An exposed strand poses a double problem for a binder: its backbone needs hydrogen-bond partners, while its side chains, some greasy and some charged, need matching neighbours. The target here, an Fe2OG dioxygenase domain-containing protein from rosids, presented such a strand to a 66-residue minibinder. Nothing was measured experimentally; all structures and binding effects were computational predictions.

Target sequence: MMDLDQMVIRMVFESYGVEKYYDSHIVSTDYMLRFNKYKEYIEDNIGLPIHTDKTLTTIIHQNHINGLEVQISDGEWVTYDPPSHSSFLYFAGVAFQVWSNNRIHPCSHRVSLSAKEARHTLGLVTFHNGVIRIPNQFVDDQHPLKYKPFDHLVYLRQQMIYSRTHKAVYPIEAYCGL

Starting binder: MKIYTPEKDITLSIDGEKYILKKEDALIKETENLTQIEYKNVSEELLDPDPFDIEIDGNEITIEKI

Predicted starting complex, target first:
Amino acid sequence: MMDLDQMVIRMVFESYGVEKYYDSHIVSTDYMLRFNKYKEYIEDNIGLPIHTDKTLTTIIHQNHINGLEVQISDGEWVTYDPPSHSSFLYFAGVAFQVWSNNRIHPCSHRVSLSAKEARHTLGLVTFHNGVIRIPNQFVDDQHPLKYKPFDHLVYLRQQMIYSRTHKAVYPIEAYCGL
Amino acid sequence: MKIYTPEKDITLSIDGEKYILKKEDALIKETENLTQIEYKNVSEELLDPDPFDIEIDGNEITIEKI
Repeated sequence: MMDLDQMVIRMVFESYGVEKYYDSHIVSTDYMLRFNKYKEYIEDNIGLPIHTDKTLTTIIHQNHINGLEVQISDGEWVTYDPPSHSSFLYFAGVAFQVWSNNRIHPCSHRVSLSAKEARHTLGLVTFHNGVIRIPNQFVDDQHPLKYKPFDHLVYLRQQMIYSRTHKAVYPIEAYCGL
Repeated sequence: MKIYTPEKDITLSIDGEKYILKKEDALIKETENLTQIEYKNVSEELLDPDPFDIEIDGNEITIEKI
């Protein structure tokens, strides 16, 4: 899973012509495993409400039980049905939105419970250790600089505090928008 | 949501091989319908296998090839 993330990150950096920043990016990446168990539902089928990831990137692998739904560009919801048992789902998080100067948008997604059995997932999530700086290549007349320098782990701590007091997501535009 | 550290280490079994995930590096986030175990300080690729089943039972996680 780490090799998959690093390969995708390299391809993204190359596609934008910013591969010179790849090595420093990898050195500053923190990795975390997530093991999720979603219960079989009895009455309420909501496993995880609508959200966007606050990570840099997220990789998900599931058992044979579906439940993940992704919102596409017209507001329609589609069920993730992996084409094979070896499939991984790759998400961009809010930190990637900031890094790309709003070229990359985290998708909204949710998880429904199965009436048949529990859904189990394995995830690898990534965080940037330090300040995310937007490459100058992302700033032009059509894409004016949109964000201040962004310390990812500081934002995550502020988000955790904010959610306890406001029961809401701390908007990225409020945290570091220009 | 409840957020707490595990009372004991997490046992990860991959194709019958046992690995210990130290509780000091783990956090459990729990709602009525979701139990999420987070484990930090990942330094090596343990889970880059072929297709697998995963089962989570308390502090015991089993991963087996299909």

In the starting model, binder Asn33, Thr35, Ile37 and Tyr39 paired backbone to backbone with the target from Leu33 to Lys39. Binder Leu21, Ile37, Ile56 and Ile61 gathered around target Phe35, and the binder's helix lay near the start of the target chain.

Step 1 introduced E32A+I37L into the starting design, and predicted affinity was lower. Binder Glu32, in a loop, had made a backbone hydrogen bond to target Lys39, which alanine only grazed. On the pairing strand, binder Leu37 kept both the backbone bonding and the packing with target Phe35. Farther away, binder Glu45 lost its bonds to the backbone of target Met1 and Met2. The effects could not be separated, and neither swap was kept.

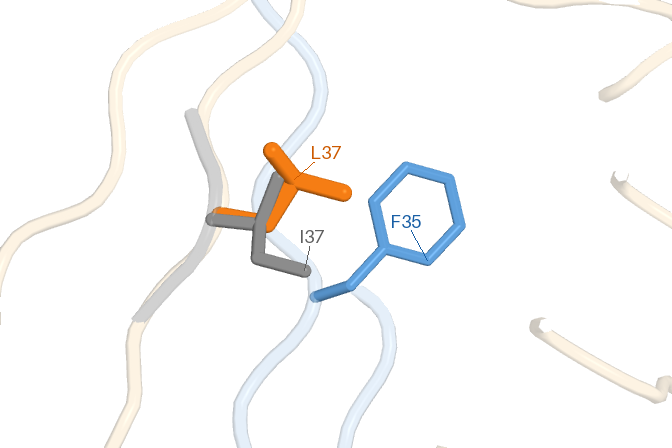
The I37L swap beside target Phe35, with the old side chain in gray, the new one in orange and the target in blue. In every panel, a dashed line is a polar contact in that particular model; a bond that most other predictions lack is treated as absent in the text.

Step 2 applied Q36E+P49I to the starting design, and the variant was predicted to bind more tightly. On the pairing strand, binder Glu36 retained glutamine's hydrogen bond to target Asn36, and its negative charge added a salt bridge with target Arg34. In a binder loop, Ile49 rested against target Leu122, where proline had found no lasting partner. Binder Leu47 also gained backbone bonds to target Met1 and Met2. Charge pairing and hydrophobic burial may both have helped, and the swaps were carried forward together in the best design so far.

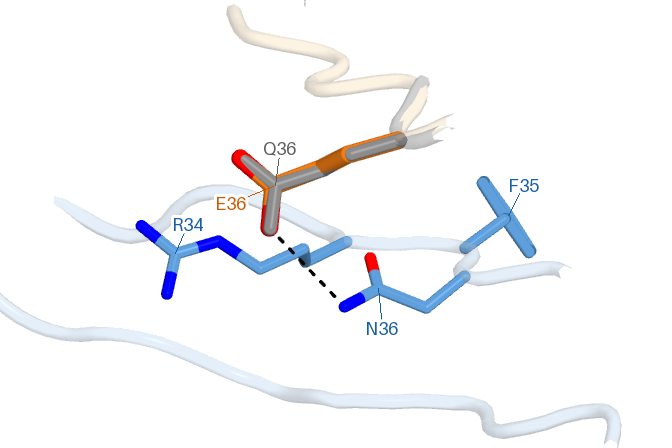
The Q36E swap with target Arg34, Phe35 and Asn36.

In step 3, D48I made the modelled interaction much weaker. Binder Asp48, in the helix, had hydrogen-bonded to the backbone of target Met1, Met2 and Asp3, at the start of a target helix. A carboxylate suits the free amide groups at such a site. Isoleucine cannot accept those bonds and lay against target Leu122 instead, while binder Leu47 lost its backbone bonds too. The loss of this polar anchor probably explained the drop, and Asp48 stayed.

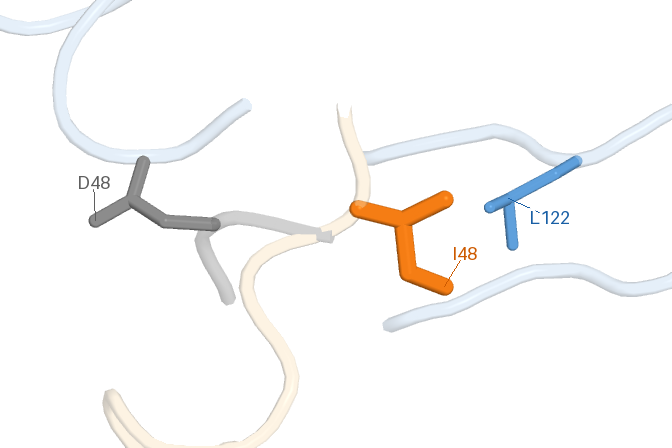
The D48I swap near target Leu122, with the old binder laid onto the new pose.

Step 4, I49D, was expected to reduce affinity. The binder loop gave up its hydrophobic contact with target Leu122 for a hydrogen bond to the backbone of target Met1, and binder Leu47 came away from target Met2 and Tyr31. The new bond apparently did not repay those losses, so Ile49 was retained.

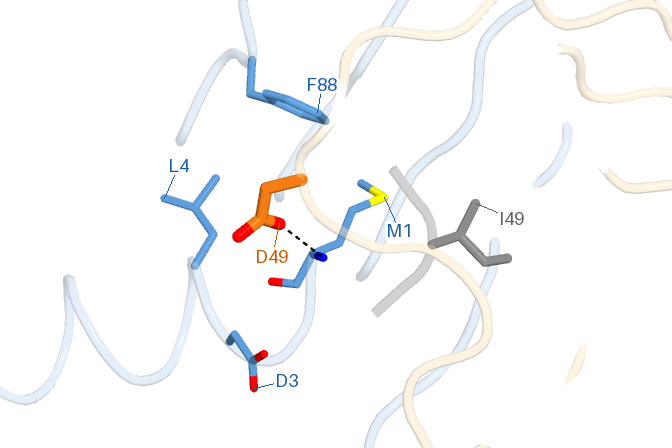
The I49D swap with target Met1, Asp3, Leu4 and Phe88, the old binder superposed on the new pose.

With N33R in step 5, predicted affinity was essentially unchanged. Binder Asn33, in a loop, had hydrogen-bonded to target Asp44 and the backbone of target Ile46. Arginine lost the latter bond but formed a salt bridge with Asp44, and backbone pairing with target Lys39 persisted. One set of polar contacts seemed to substitute for another, and the swap was not adopted.

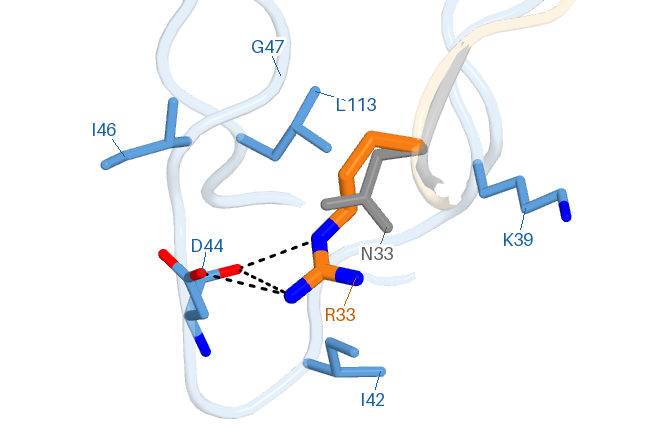
The N33R swap among target Lys39, Asp44, Ile46, Gly47 and Leu113.

Step 6 combined P51I+I61V and was inferior by the score. Binder Pro51, in a loop, had nestled against target His61 and Phe88, whereas isoleucine met target His85. On a binder strand, the shorter Val61 no longer reached target Phe35. Binder Asp48 also lost its bonds to target Met1 and Met2. Either a looser loop or thinner cover on the aromatic ring could have been responsible, and both swaps were dropped.

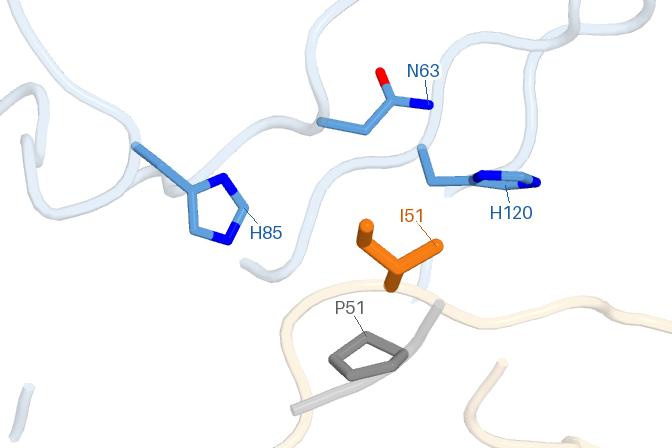
The P51I swap with target Asn63, His85 and His120, the old binder laid onto the new pose.

L21E, in step 7, was predicted to bind more weakly. From its strand, binder Leu21 had leaned on target Phe35, but glutamate made no persistent target contact. A carboxylate is costly to desolvate and probably fitted poorly among the hydrophobic side chains around that ring. Leucine stayed.

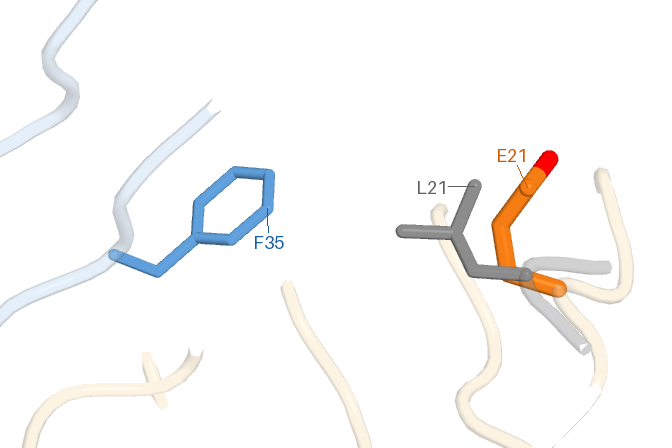
The L21E swap beside target Phe35.

Step 8 tested I54S, and the modelled interaction got weaker. Binder Ile54, a strand residue, had lain across target His120, Thr121 and Leu122. Serine offered a hydrogen bond to the backbone of target Thr121 but gave up that packing, and binder Leu21 lost touch with target Phe35. Nonpolar bulk appeared to be worth more here than the added bond, so isoleucine was kept.

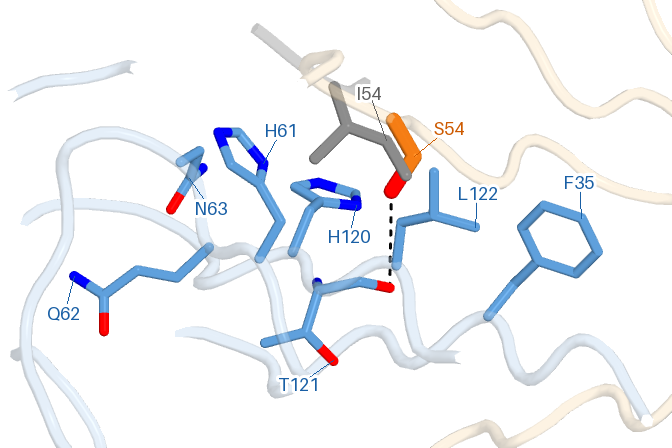
The I54S swap with target Phe35, His61, His120, Thr121 and Leu122.

For I37R+I56W in step 9, predicted affinity was far lower. Both binder isoleucines had sat on strands and touched target Phe35, with Ile56 also fitting against target Asn36, Lys37 and His120. The variant could not be placed reliably on the target, so its contacts were unknown. A charge and a bulky ring in the same hydrophobic cluster plausibly disrupted it, though neither could be blamed alone. The pair was discarded.

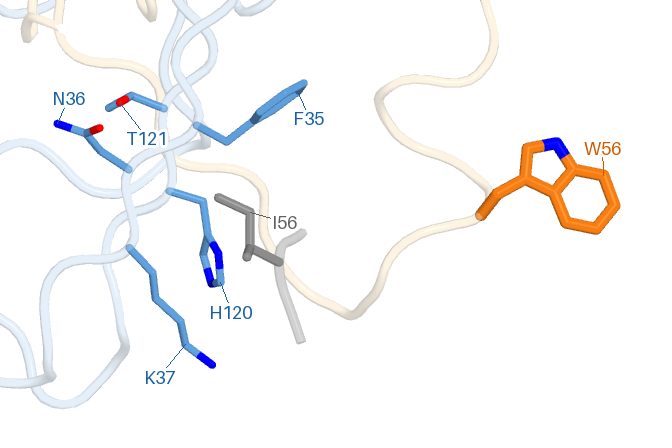
The I56W swap with target Phe35, Asn36, Lys37, His120 and Thr121, the variant laid onto the earlier design's pose.

Step 10, E32F+I49L, was expected to reduce affinity sharply. Both swaps fell in binder loops, where Glu32 had bonded through its backbone to target Lys39 and Ile49 had touched target Leu122. No trustworthy binding arrangement emerged, so contacts could not explain the loss or assign it to one swap. Neither was carried forward.

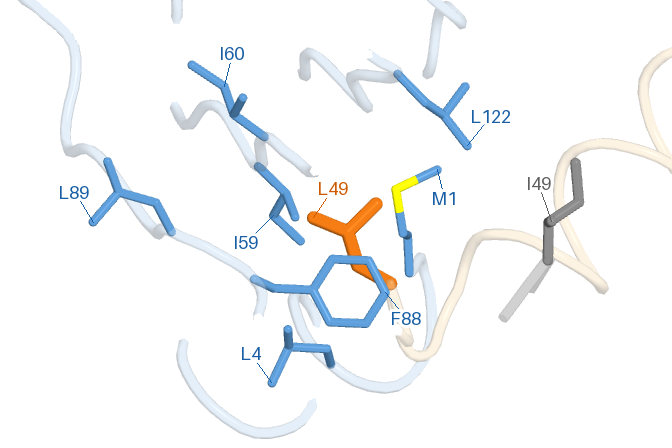
The I49L swap near target Met1, Leu4, Phe88 and Leu122, the variant superposed on the earlier design's pose.

Step 11 paired T35V+P51D, giving a design predicted to bind more weakly. Binder Val35 preserved the strand's backbone pairing with target Lys37. Binder Asp51 hydrogen-bonded to target Ser86 but abandoned proline's contacts with target His61 and Phe88. This echoed step 6 and suggested that proline suited the loop, although it had been replaced alongside another residue each time. Both swaps were set aside.

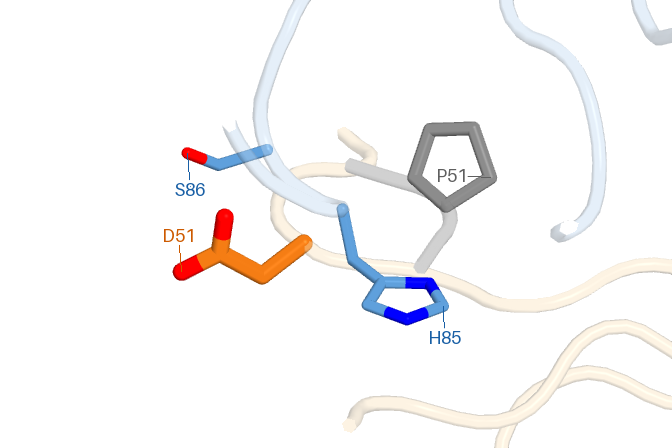
The P51D swap with target His85 and Ser86, the old binder laid onto the new pose.

In step 12, I63P was far inferior by the score. Binder Ile63 had only brushed target Leu122, and proline had no stable contact, so direct packing hardly accounted for the size of the effect. Proline lacks an amide hydrogen and fits poorly within strands, so it may have distorted the binder's sheet. Distant contacts also lapsed, including the bond from binder Asn33 to target Asp44. Ile63 remained.

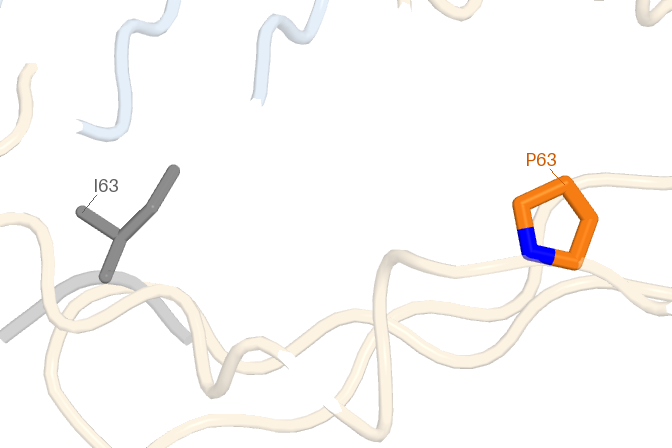
The I63P swap, with the old binder laid onto the new pose and no target residue near enough to draw.

Predicted affinity was lower after I61L in step 13. Leucine on this binder strand still touched target Phe35, as isoleucine had, and no lost contact explained the result. Isoleucine's branching near the backbone favors strands and may have given a better fit; the valine of step 6 shared that branching but lacked the reach. The swap was rejected.

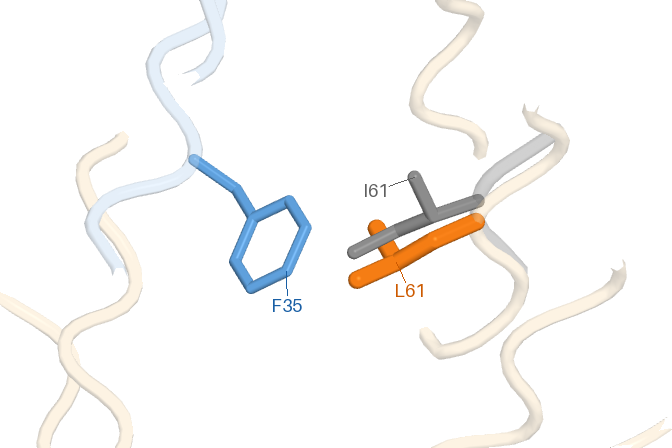
The I61L swap beside target Phe35.

Step 14, L12F, left the modelled interaction about as strong as before. Binder Leu12, on a strand, had made no regular contact with the target, while the larger phenylalanine reached target Phe35. Losses elsewhere, including the backbone bond from binder Phe52 to target His61, may have offset the aromatic contact. Leu12 was kept.

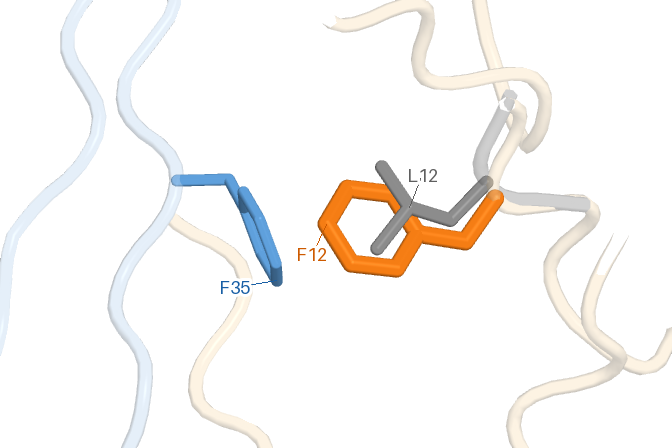
The L12F swap with target Phe35.

L34A, in step 15, was predicted to bind about equally well. Binder Leu34, on the pairing strand, had touched target Asn36 and Tyr38, and alanine retained only the tyrosine contact. The extra bulk seemed to contribute little, and the best design so far stayed as it was.

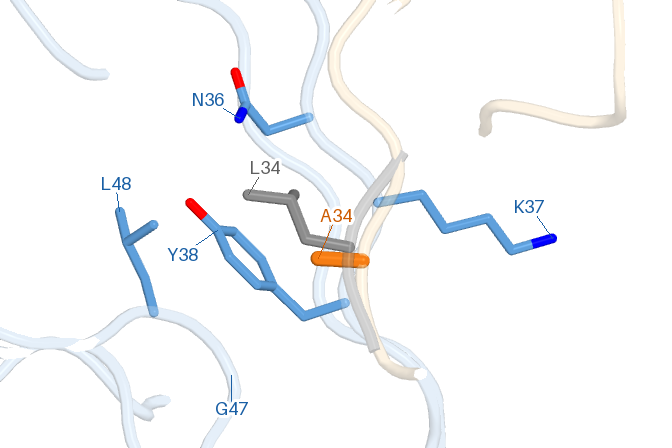
The L34A swap among target Asn36, Lys37, Tyr38, Gly47 and Leu48.

Step 16 tried L34H, with no appreciable change in predicted affinity. Binder His34 kept leucine's contacts, reached target Leu48 and hydrogen-bonded to target Asn36, but binder Glu36 lost its own bond to that asparagine. Together with the alanine result, this suggested a tolerant position. Histidine was not carried forward.

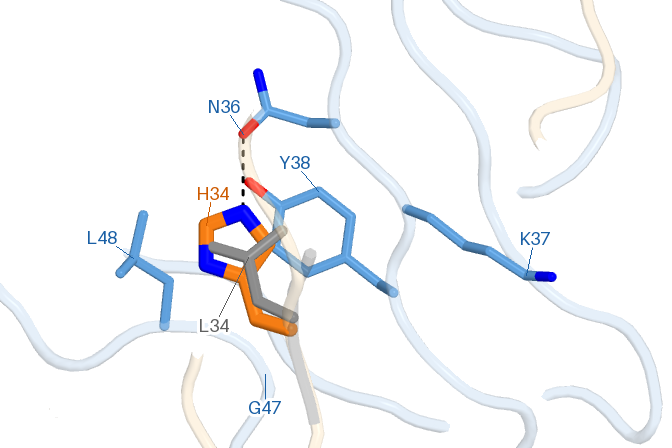
The L34H swap with target Asn36, Tyr38 and Leu48.

Step 17, D48E, was expected to enhance affinity. In the binder helix, Glu48 still lay against target Met2 and Asp3 and bonded to the backbone of Asp3, although aspartate's bonds to target Met1 and Met2 were gone. The like charge of target Asp3 remained close. These contacts did not explain the gain; perhaps the longer side chain reached the start of the target helix with less strain. This variant became the best design so far.

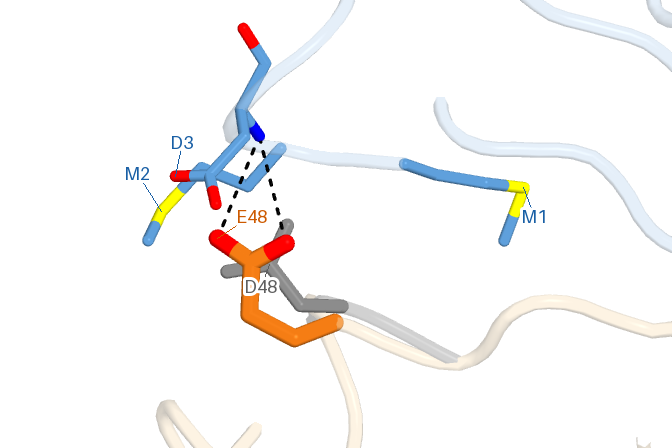
The D48E swap with target Met1, Met2 and Asp3.

Step 18 added K40S+V42F to that design, and the modelled interaction weakened. In the loop after the pairing strand, binder Lys40 had rested on target Met32, which serine scarcely reached. Binder Phe42 kept valine's contacts with target Met32 and Leu33 and added target Tyr31. Lost lysine packing or crowding by the ring could have outweighed that addition, and neither swap was kept.

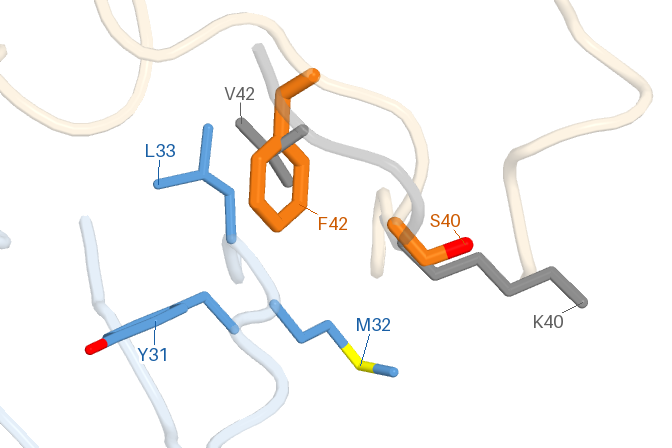
The K40S+V42F swaps with target Tyr31, Met32 and Leu33.

The overall best was the design from step 17, carrying Q36E+D48E+P49I. It was far superior to the start by the score, and its interface was predicted with confidence.

Final binder: MKIYTPEKDITLSIDGEKYILKKEDALIKETENLTEIEYKNVSEELLEIDPFDIEIDGNEITIEKI

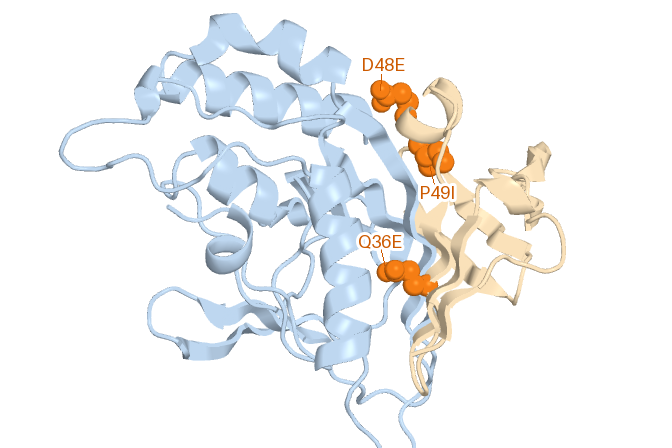
The whole final complex, with the target in pale blue, the binder in pale orange and the side chains that differ from the start as orange spheres.

Taken together, the predictions favored a binder that paired its backbone with target Leu33 to Lys39 and surrounded target Phe35 with aliphatic side chains: binder Leu21, Ile37, Ile56 and Ile61, with Ile54 covering target His120 to Leu122 nearby. Acidic binder residues at 36 and 38 complemented target Arg34. At binder position 48 the predictions favored a carboxylate facing the start of the target helix, with glutamate ahead of aspartate. Isoleucine was preferred to aspartate at binder position 49, although in the final model it bonded through its backbone to target Met1 and its packing on target Leu122 was no longer evident. Binder positions 12, 33 and 34 tolerated the swaps tried, and extra contacts there brought no predicted gain.

The predictions argued against a charge at binder position 21, a small polar residue at 54, isoleucine at 48, proline in the strand at 63, and even leucine at 61. With less certainty, because the swaps came in pairs, they also favored keeping binder Glu32, Lys40, Val42 and Pro51, and avoiding charge at 37 together with a large ring at 56.